Edits to a minibinder against a DjlA N-terminal domain-containing protein

The target is a bacterial co-chaperone DjlA N-terminal domain-containing protein.

Target sequence: MADWKKVAKAALLSDGRIDTKEVEILKEYIFADGKVDKSELDFLAELKHGSTGSVRAFSELFLEAVKSHMLADGSISDTETKWLRKAIFADQTVDADEIALLKALKAGAKSTSPEFDALYAECVKE

Starting binder sequence: SDEDLLDFIEPLLEELKKTKSPKEKIKLIYQILKLVEQLPGHKPPFAFIKILVEKLYIDILEQAED

Co-folded model of the target and the binder:
């Protein structure tokens, strides 16, 4: 039995790309109630990895969704850090947007796990 | 059921992904749209799918005109 997310993913990636029109639809869906839950975040990660390229608007949406989810309960767990490594930092290349994300997470969280502190130290040399 | 409709829609979308002919794309997206129209539009995940497929249909028609 097909998951509605699988159907939505297939429709979004029918030509292998996510363009600005699709980003606007995703943005309304993902932020409709002002929260980003884990299943929505996993869905965005699957879209990111399944696309042949990301437009700038999608990259911005994805990182904002990550920030919103990770800061929602005030703490960043080891489990959330493992997800960050797999979804964002897997290719071992860290760009300015990803550094900004880590800085925002550290500044906004009330507590961070040892795994997050290690990831931060790996990526942010200052 | 709604889940049965999704089971029919997903393979057609995957087939659409492989389809290069504009005329064949139009036939296929029309089939998909007819199934998607049967989804309850008041439920948020199905409303989202309806919007996506409608956008895809319009994009395919526009590409075929070029």
């Amino acid at each position: 039995m097909a998951d509605w997310k699988k159907v939505a993913k297939a429709a979004l990636l029918s030509d292998g790309r996510i363009d600005t029109k699709e980003v606007e639809i995703l943005k309304e869906y993902i932020f409709a109630d002002g929260k980003v839950d884990k299943s929505e975040l996993d869905f965005l990660a699957e879209l990111k990895h399944g696309s042949t390229g990301s437009v700038r608007a999608f990259s911005e949406l994805f990182l904002e969704a990550v920030k919103s989810h990770m800061l929602a309960d005030g703490s960043i767990s080891d489990t959330e850090t493992k997800w960050l490594r797999k979804a964002i930092f897997a290719d071992q290349t860290v760009d300015a947007d990803e550094i900004a994300l880590l800085k925002a997470l550290k500044a906004g969280a009330k507590s961070t796990s040892p795994e997050f502190d290690a990831l931060y130290a790996e990526c942010v040399k200052e | 059921s709604d889940e049965d409709l999704l089971d029919f829609i997903e393979p057609l979308l995957e087939e659409l992904k492989k389809t290069k002919s504009p005329k064949e794309k139009i036939k296929l997206i029309y089939q998909i749209l007819k199934l998607v129209e049967q989804l309850p539009g008041h439920k948020p995940p199905f409303a989202f799918i309806k919007i996506l497929v409608e956008k895809l249909y319009i994009d395919i028609l526009e590409q075929a005109e070029d």

Every structure and binding outcome described here comes from computation, not from experiment.

Step 1. With D7→A/E14→R/K17→R/I49→L in the starting binder, computed binding goes up. On binder helix 3, L49 covers the same hydrophobic patch as the isoleucine, target W4, V7 and A8. On helix 1, A7 gives up contact with target M1 and a hydrogen bond to the backbone of target A2, R14 has no stable partner, and R17 stays against target S14. Elsewhere, binder K55 gains a salt bridge to target D19. No single edit can be credited, and all four carry forward as the baseline.

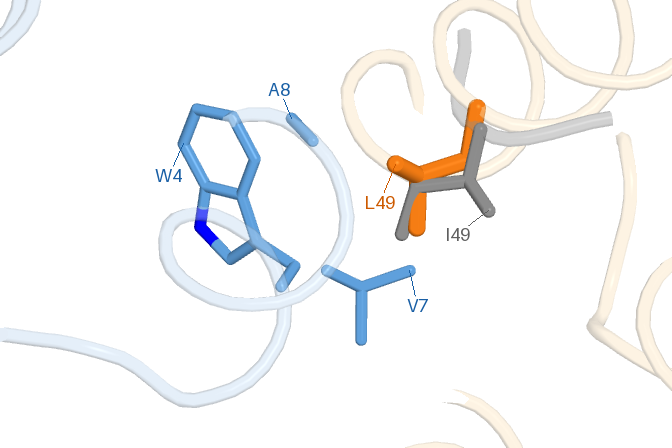
Binder I49→L beside target W4, V7 and A8, with the old side chain in gray, the new one in orange and target residues in blue. Dashes in these pictures mark polar contacts in a single prediction; only those that persist from model to model count as bonds in the text.

Step 2. F48→M leaves computed binding about level, so the baseline keeps F48. The helix 3 phenylalanine reaches target W4, I25, L26, Y29 and F43, whereas methionine holds only W4 and Y29. Binder P44 and P45 now lean on target Y29, which may make up for the missing ring.

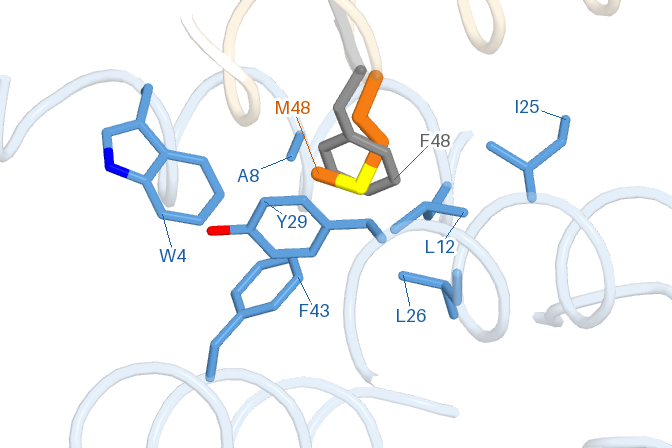
Binder F48→M among target W4, I25, L26, Y29 and F43.

Step 3. I51→Y sends computed binding sharply down and is dropped. Tyrosine still meets target I25 from helix 3, but binder F48 loses target W4 and Y29, and binder L13 loses target V7. Although new contacts form elsewhere, the pattern suggests that the bulky ring shifts the binder out of its hydrophobic seat.

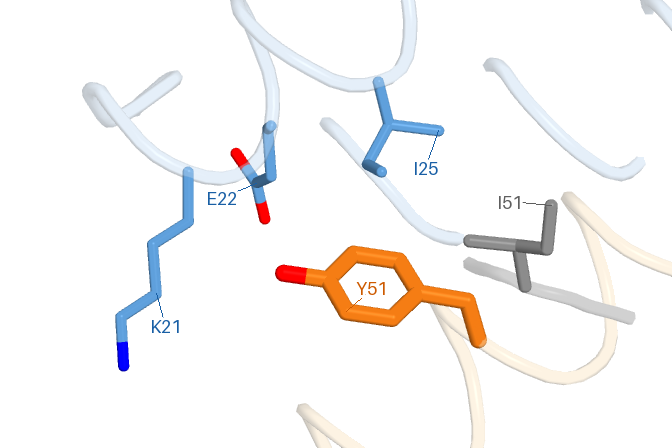
Binder I51→Y near target K21, E22 and I25.

Step 4. I51→R raises computed binding. Arginine keeps the contact with target I25 and adds a salt bridge to target E28. It probably suits this spot because its aliphatic stem can lie on a hydrophobic surface while its charged tip reaches the neighbouring acid. R51 joins the baseline.

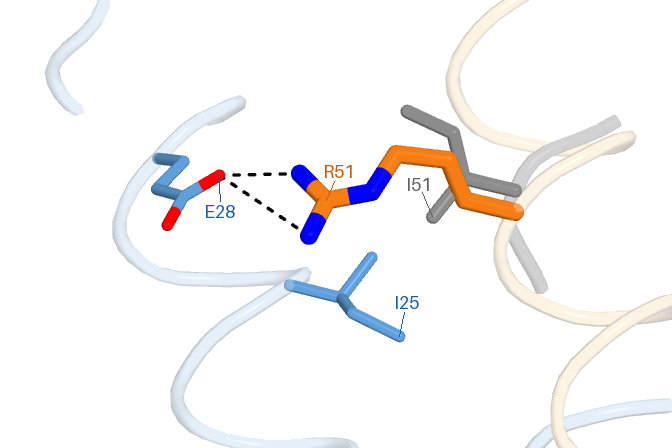
Binder I51→R with target I25 and E28.

Step 5. Under E3→K/E10→Y/L49→F/R51→W, computed binding falls steeply. The binder cannot be placed reliably, so its new contacts are unknown. Tryptophan cannot reproduce the salt bridge from binder R51 to target E28, and phenylalanine may crowd target W4, V7 and A8, but neither effect is isolated. The baseline stands.

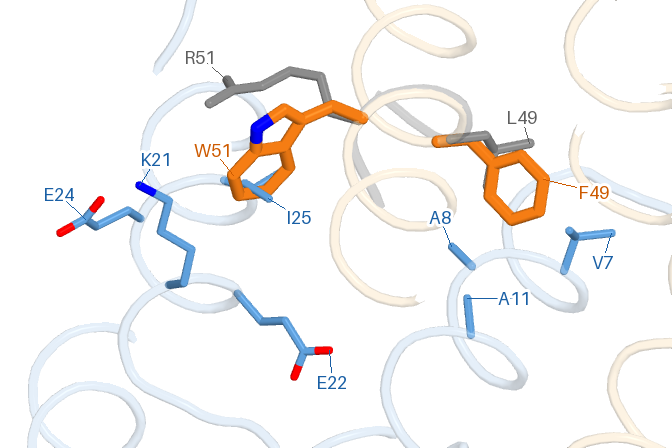
Binder L49→F/R51→W laid onto the earlier design's pose, near target V7, A8, A11, E22 and I25.

Step 6. L6→R/L13→H/R17→L/L56→M brings a large drop in computed binding and is set aside, with no dependable model of the complex. In the baseline, binder L6 rests on target D3, W4 and V7, and binder L13 on target V7, A10 and A11. Charged or polar replacements plausibly spoil this largely nonpolar face of helix 1.

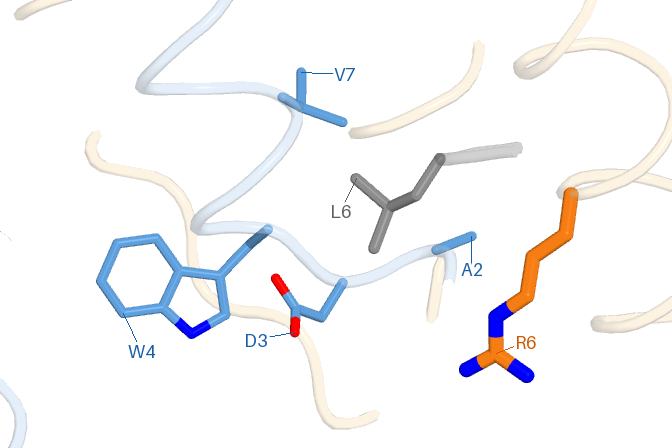
Binder L6→R laid onto the earlier design's pose, beside target A2, D3, W4 and V7.

Step 7. After L6→V/E10→H/R17→M/L49→M, computed binding is essentially unchanged, and the edits are not kept. Binder V6 loses target V7 and M49 loses target A8, while M17 still touches target S14. Binder H10 and I9 pick up target V7, and F48 picks up target A8, so neighbours appear to cover what the edits vacate.

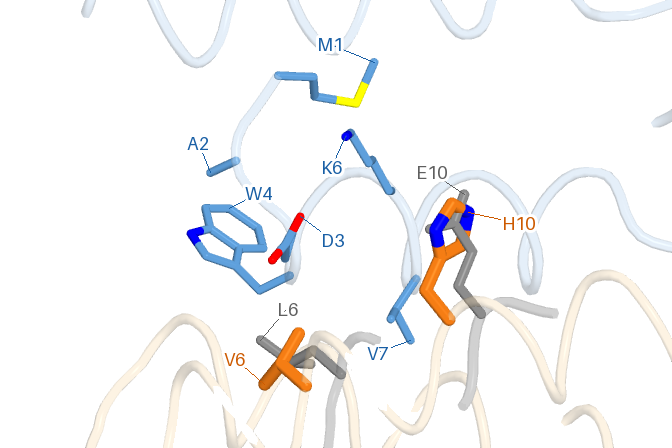
Binder L6→V/E10→H near target D3, W4, K6 and V7.

Step 8. E10→R/P44→Q/L52→I/L56→Y takes computed binding far below the baseline, which stays. No trustworthy arrangement emerges. Binder E10 lay against target K6, where arginine could bring charge repulsion, and tyrosine may be too large for the place of L56 beside target S14. These possibilities cannot be separated from the other edits.

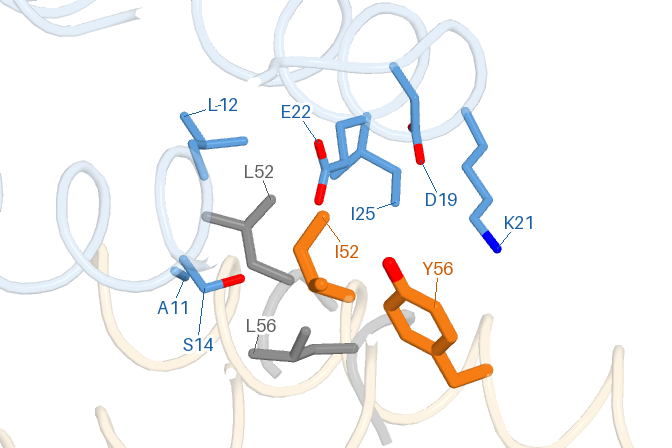
Binder L52→I/L56→Y with target A11, L12, S14 and I25.

Step 9. With I9→V/L16→E/P45→G/F48→V, computed binding goes down, and the set is discarded. Binder V9 meets target V7 and E16 hydrogen-bonds to target S14. However, V48 no longer reaches target I25 or L26, and target W4 loses binder L49 and is only grazed by G45. Thinner packing along helix 3 likely outweighs the gains on helix 1.

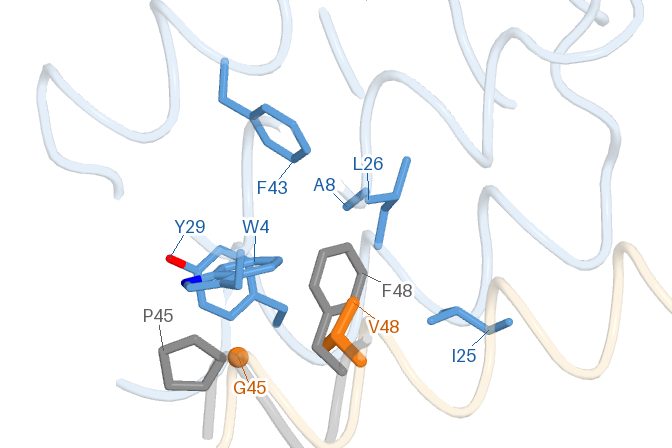
Binder P45→G/F48→V among target W4, I25, L26 and Y29.

Step 10. L6→F/A7→I/F48→W/R51→K lowers computed binding greatly and is not carried forward. Binder F6 keeps the leucine's partners, and I7 has no lasting one. W48 adds target A8 and F43 and a hydrogen bond to the backbone of target I25. K51 retains the bridge to target E28 but leaves I25, and binder L49 leaves target W4. These modest losses do not clearly explain so large a fall, but the added contacts evidently do not prevent it.

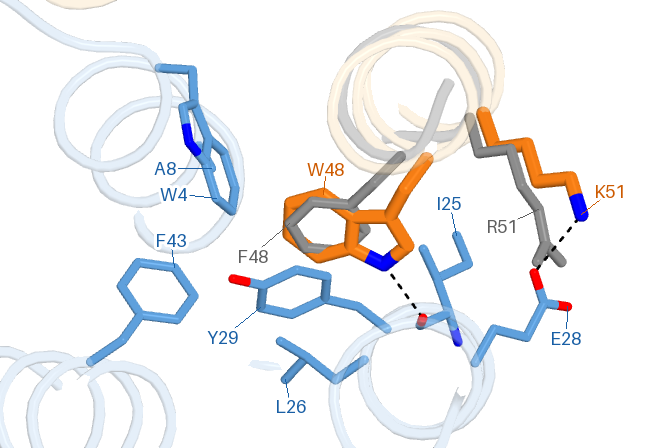
Binder F48→W/R51→K with target W4, A8, I25, E28 and F43.

Step 11. For R17→L/P44→L/P45→G/L49→Y, computed binding drops far, and the baseline holds. The complex is too uncertain for contacts to be read. Binder P45 and L49 both sat against target W4. Removing the prolines may loosen the start of helix 3, and tyrosine may fit poorly against target V7 and A8.

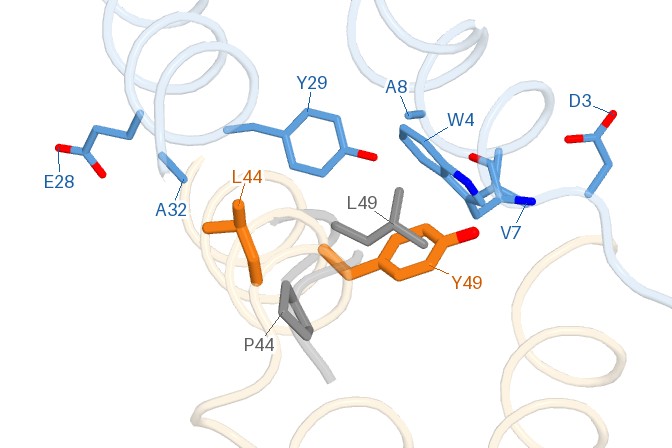
Binder P44→L/L49→Y near target W4, V7, A8 and Y29.

Step 12. E3→K/R17→L/F48→I/L56→F drives computed binding steeply down and is rejected. With no reliable placement, only the old contacts offer clues. A branched isoleucine may fail to span target W4, I25, L26 and Y29 as binder F48 does, and both R17 and L56, which flank target S14, change at once.

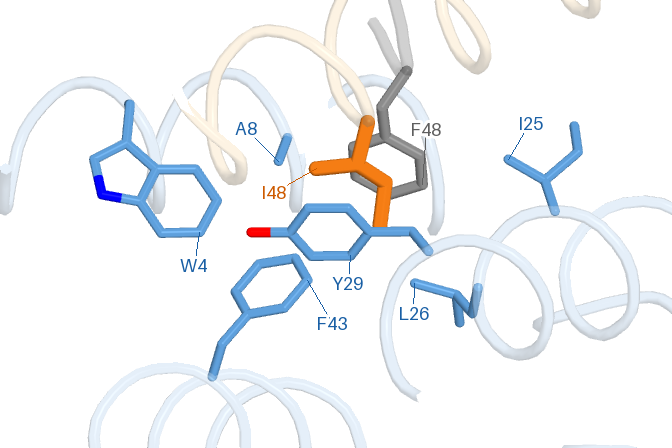
Binder F48→I among target W4, I25, L26, Y29 and F43.

Step 13. A7→D/E10→R/L49→Y/R51→M produces a large fall in computed binding, leaving the baseline as it is. The binder's position is unresolved. Methionine removes the charge that paired with target E28, arginine replaces an acid next to target K6, and a ring replaces the leucine on target V7 and A8. Any of these could contribute.

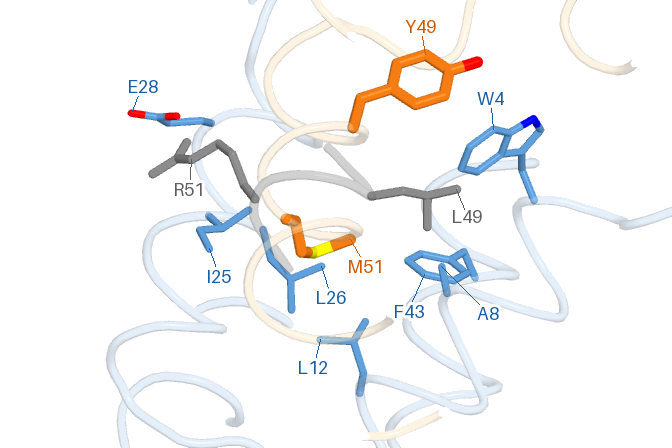
Binder L49→Y/R51→M with target W4, A8, I25 and E28.

Step 14. L52→I alone makes no real difference to computed binding and is not adopted at this step. This helix 3 position keeps target L12 and I25 and trades target A8 for A11, while binder L49 loses target W4. The swap is tolerated, which suggests that it was not by itself behind the fall in step 8.

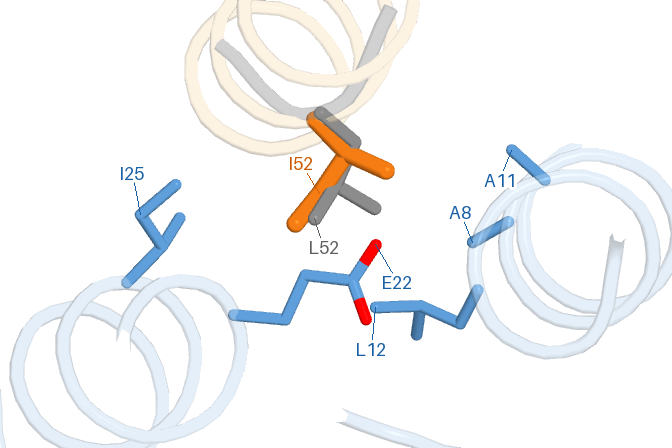
Binder L52→I beside target A8, A11, L12 and I25.

Step 15. With L6→Q/E10→Q/L16→V/L49→M, computed binding goes down by a wide margin, and the edits are dropped. Binder Q6 keeps its neighbours and adds a hydrogen bond to the backbone of target W4, while Q10 stays on target K6. V16 loses a faint touch on target S14, and M49 loses target A8, as it did without net cost in step 7. The contacts explain little here. One possibility is the cost of burying a polar amide against target W4 and V7.

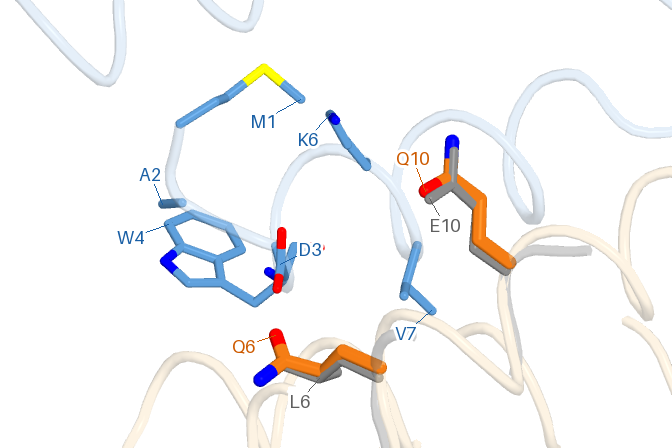
Binder L6→Q/E10→Q near target D3, W4, K6 and V7.

Step 16. E3→Y/L13→Q/L52→A/L56→F pulls computed binding far down, yields no credible complex and is not kept. Glutamine puts a polar group where binder L13 covered target V7, A10 and A11. Alanine removes most of the side chain that lay on target A8, L12 and I25. Hydrophobic packing probably suffers on both helices.

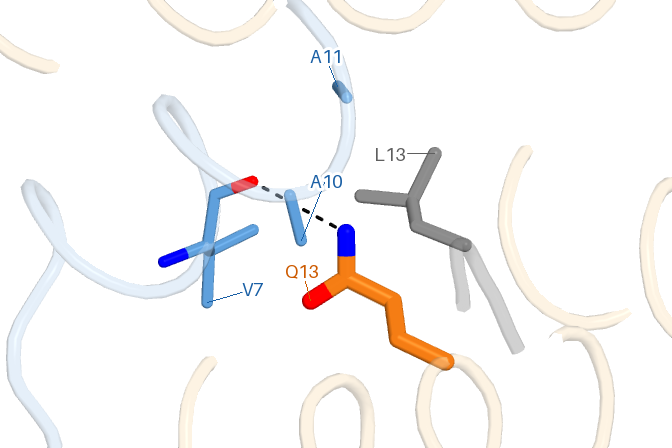
Binder L13→Q facing target V7, A10 and A11.

Step 17. F8→R/I9→M/L52→I/D66→Q moves computed binding up and becomes the baseline. Binder M9 settles onto target V7, which I9 only brushed, and I52 again trades target A8 for A11. Binder L56 also gains target A11, while R17 leaves target S14 and L49 leaves target W4. Neither R8 on helix 1 nor Q66 at the chain's end has a persistent target partner. Since L52→I was neutral alone, the gain seems to need at least one of the other edits, with M9 a plausible but unproven contributor.

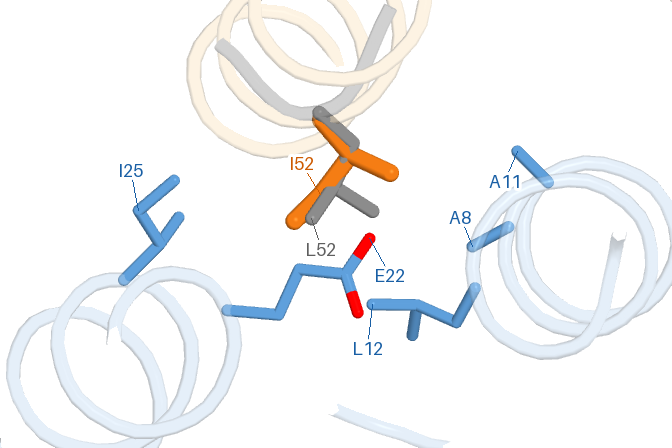
Binder L52→I with target A8, A11, L12, E22 and I25.

The step 17 design is the best overall, with computed binding far above the start and a confidently predicted interface. It carries D7→A/F8→R/I9→M/E14→R/K17→R/I49→L/I51→R/L52→I/D66→Q.

Final binder sequence: SDEDLLARMEPLLRELRKTKSPKEKIKLIYQILKLVEQLPGHKPPFAFLKRIVEKLYIDILEQAEQ

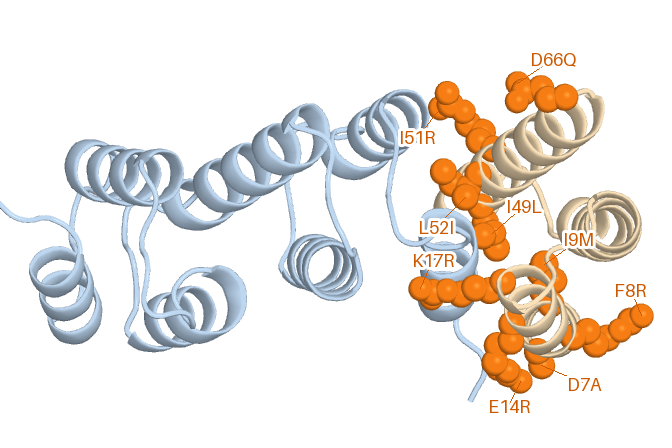
The whole final complex, with the target in pale blue, the binder in pale orange and side chains that differ from the start as orange spheres.

The predictions favor a binder with a continuous hydrophobic face across helices 1 and 3. On helix 1, that means nonpolar side chains such as L6, M9 and L13 over target W4, V7, A10 and A11. On helix 3, it means P45 against target W4, phenylalanine or methionine at 48 against target W4 and Y29, and a medium aliphatic residue at 49 on target V7 and A8. Leucine or isoleucine at 52 covers target L12 and I25, and L56 meets target A11 and S14. Beside this face, the predictions favor positive charge. The best-isolated gain is arginine at 51, which touches target I25 and pairs with target E28, while binder K55 pairs with target D19 and E22.

The clearest thing to avoid, by the same predictions, is tyrosine at binder position 51. With less certainty, because they appear only in combined edits, the predictions also disfavor polar residues at binder positions 6 and 13, arginine at 10, glycine at 45, valine, isoleucine or tryptophan at 48, aromatic rings at 49 and 56, and alanine at 52.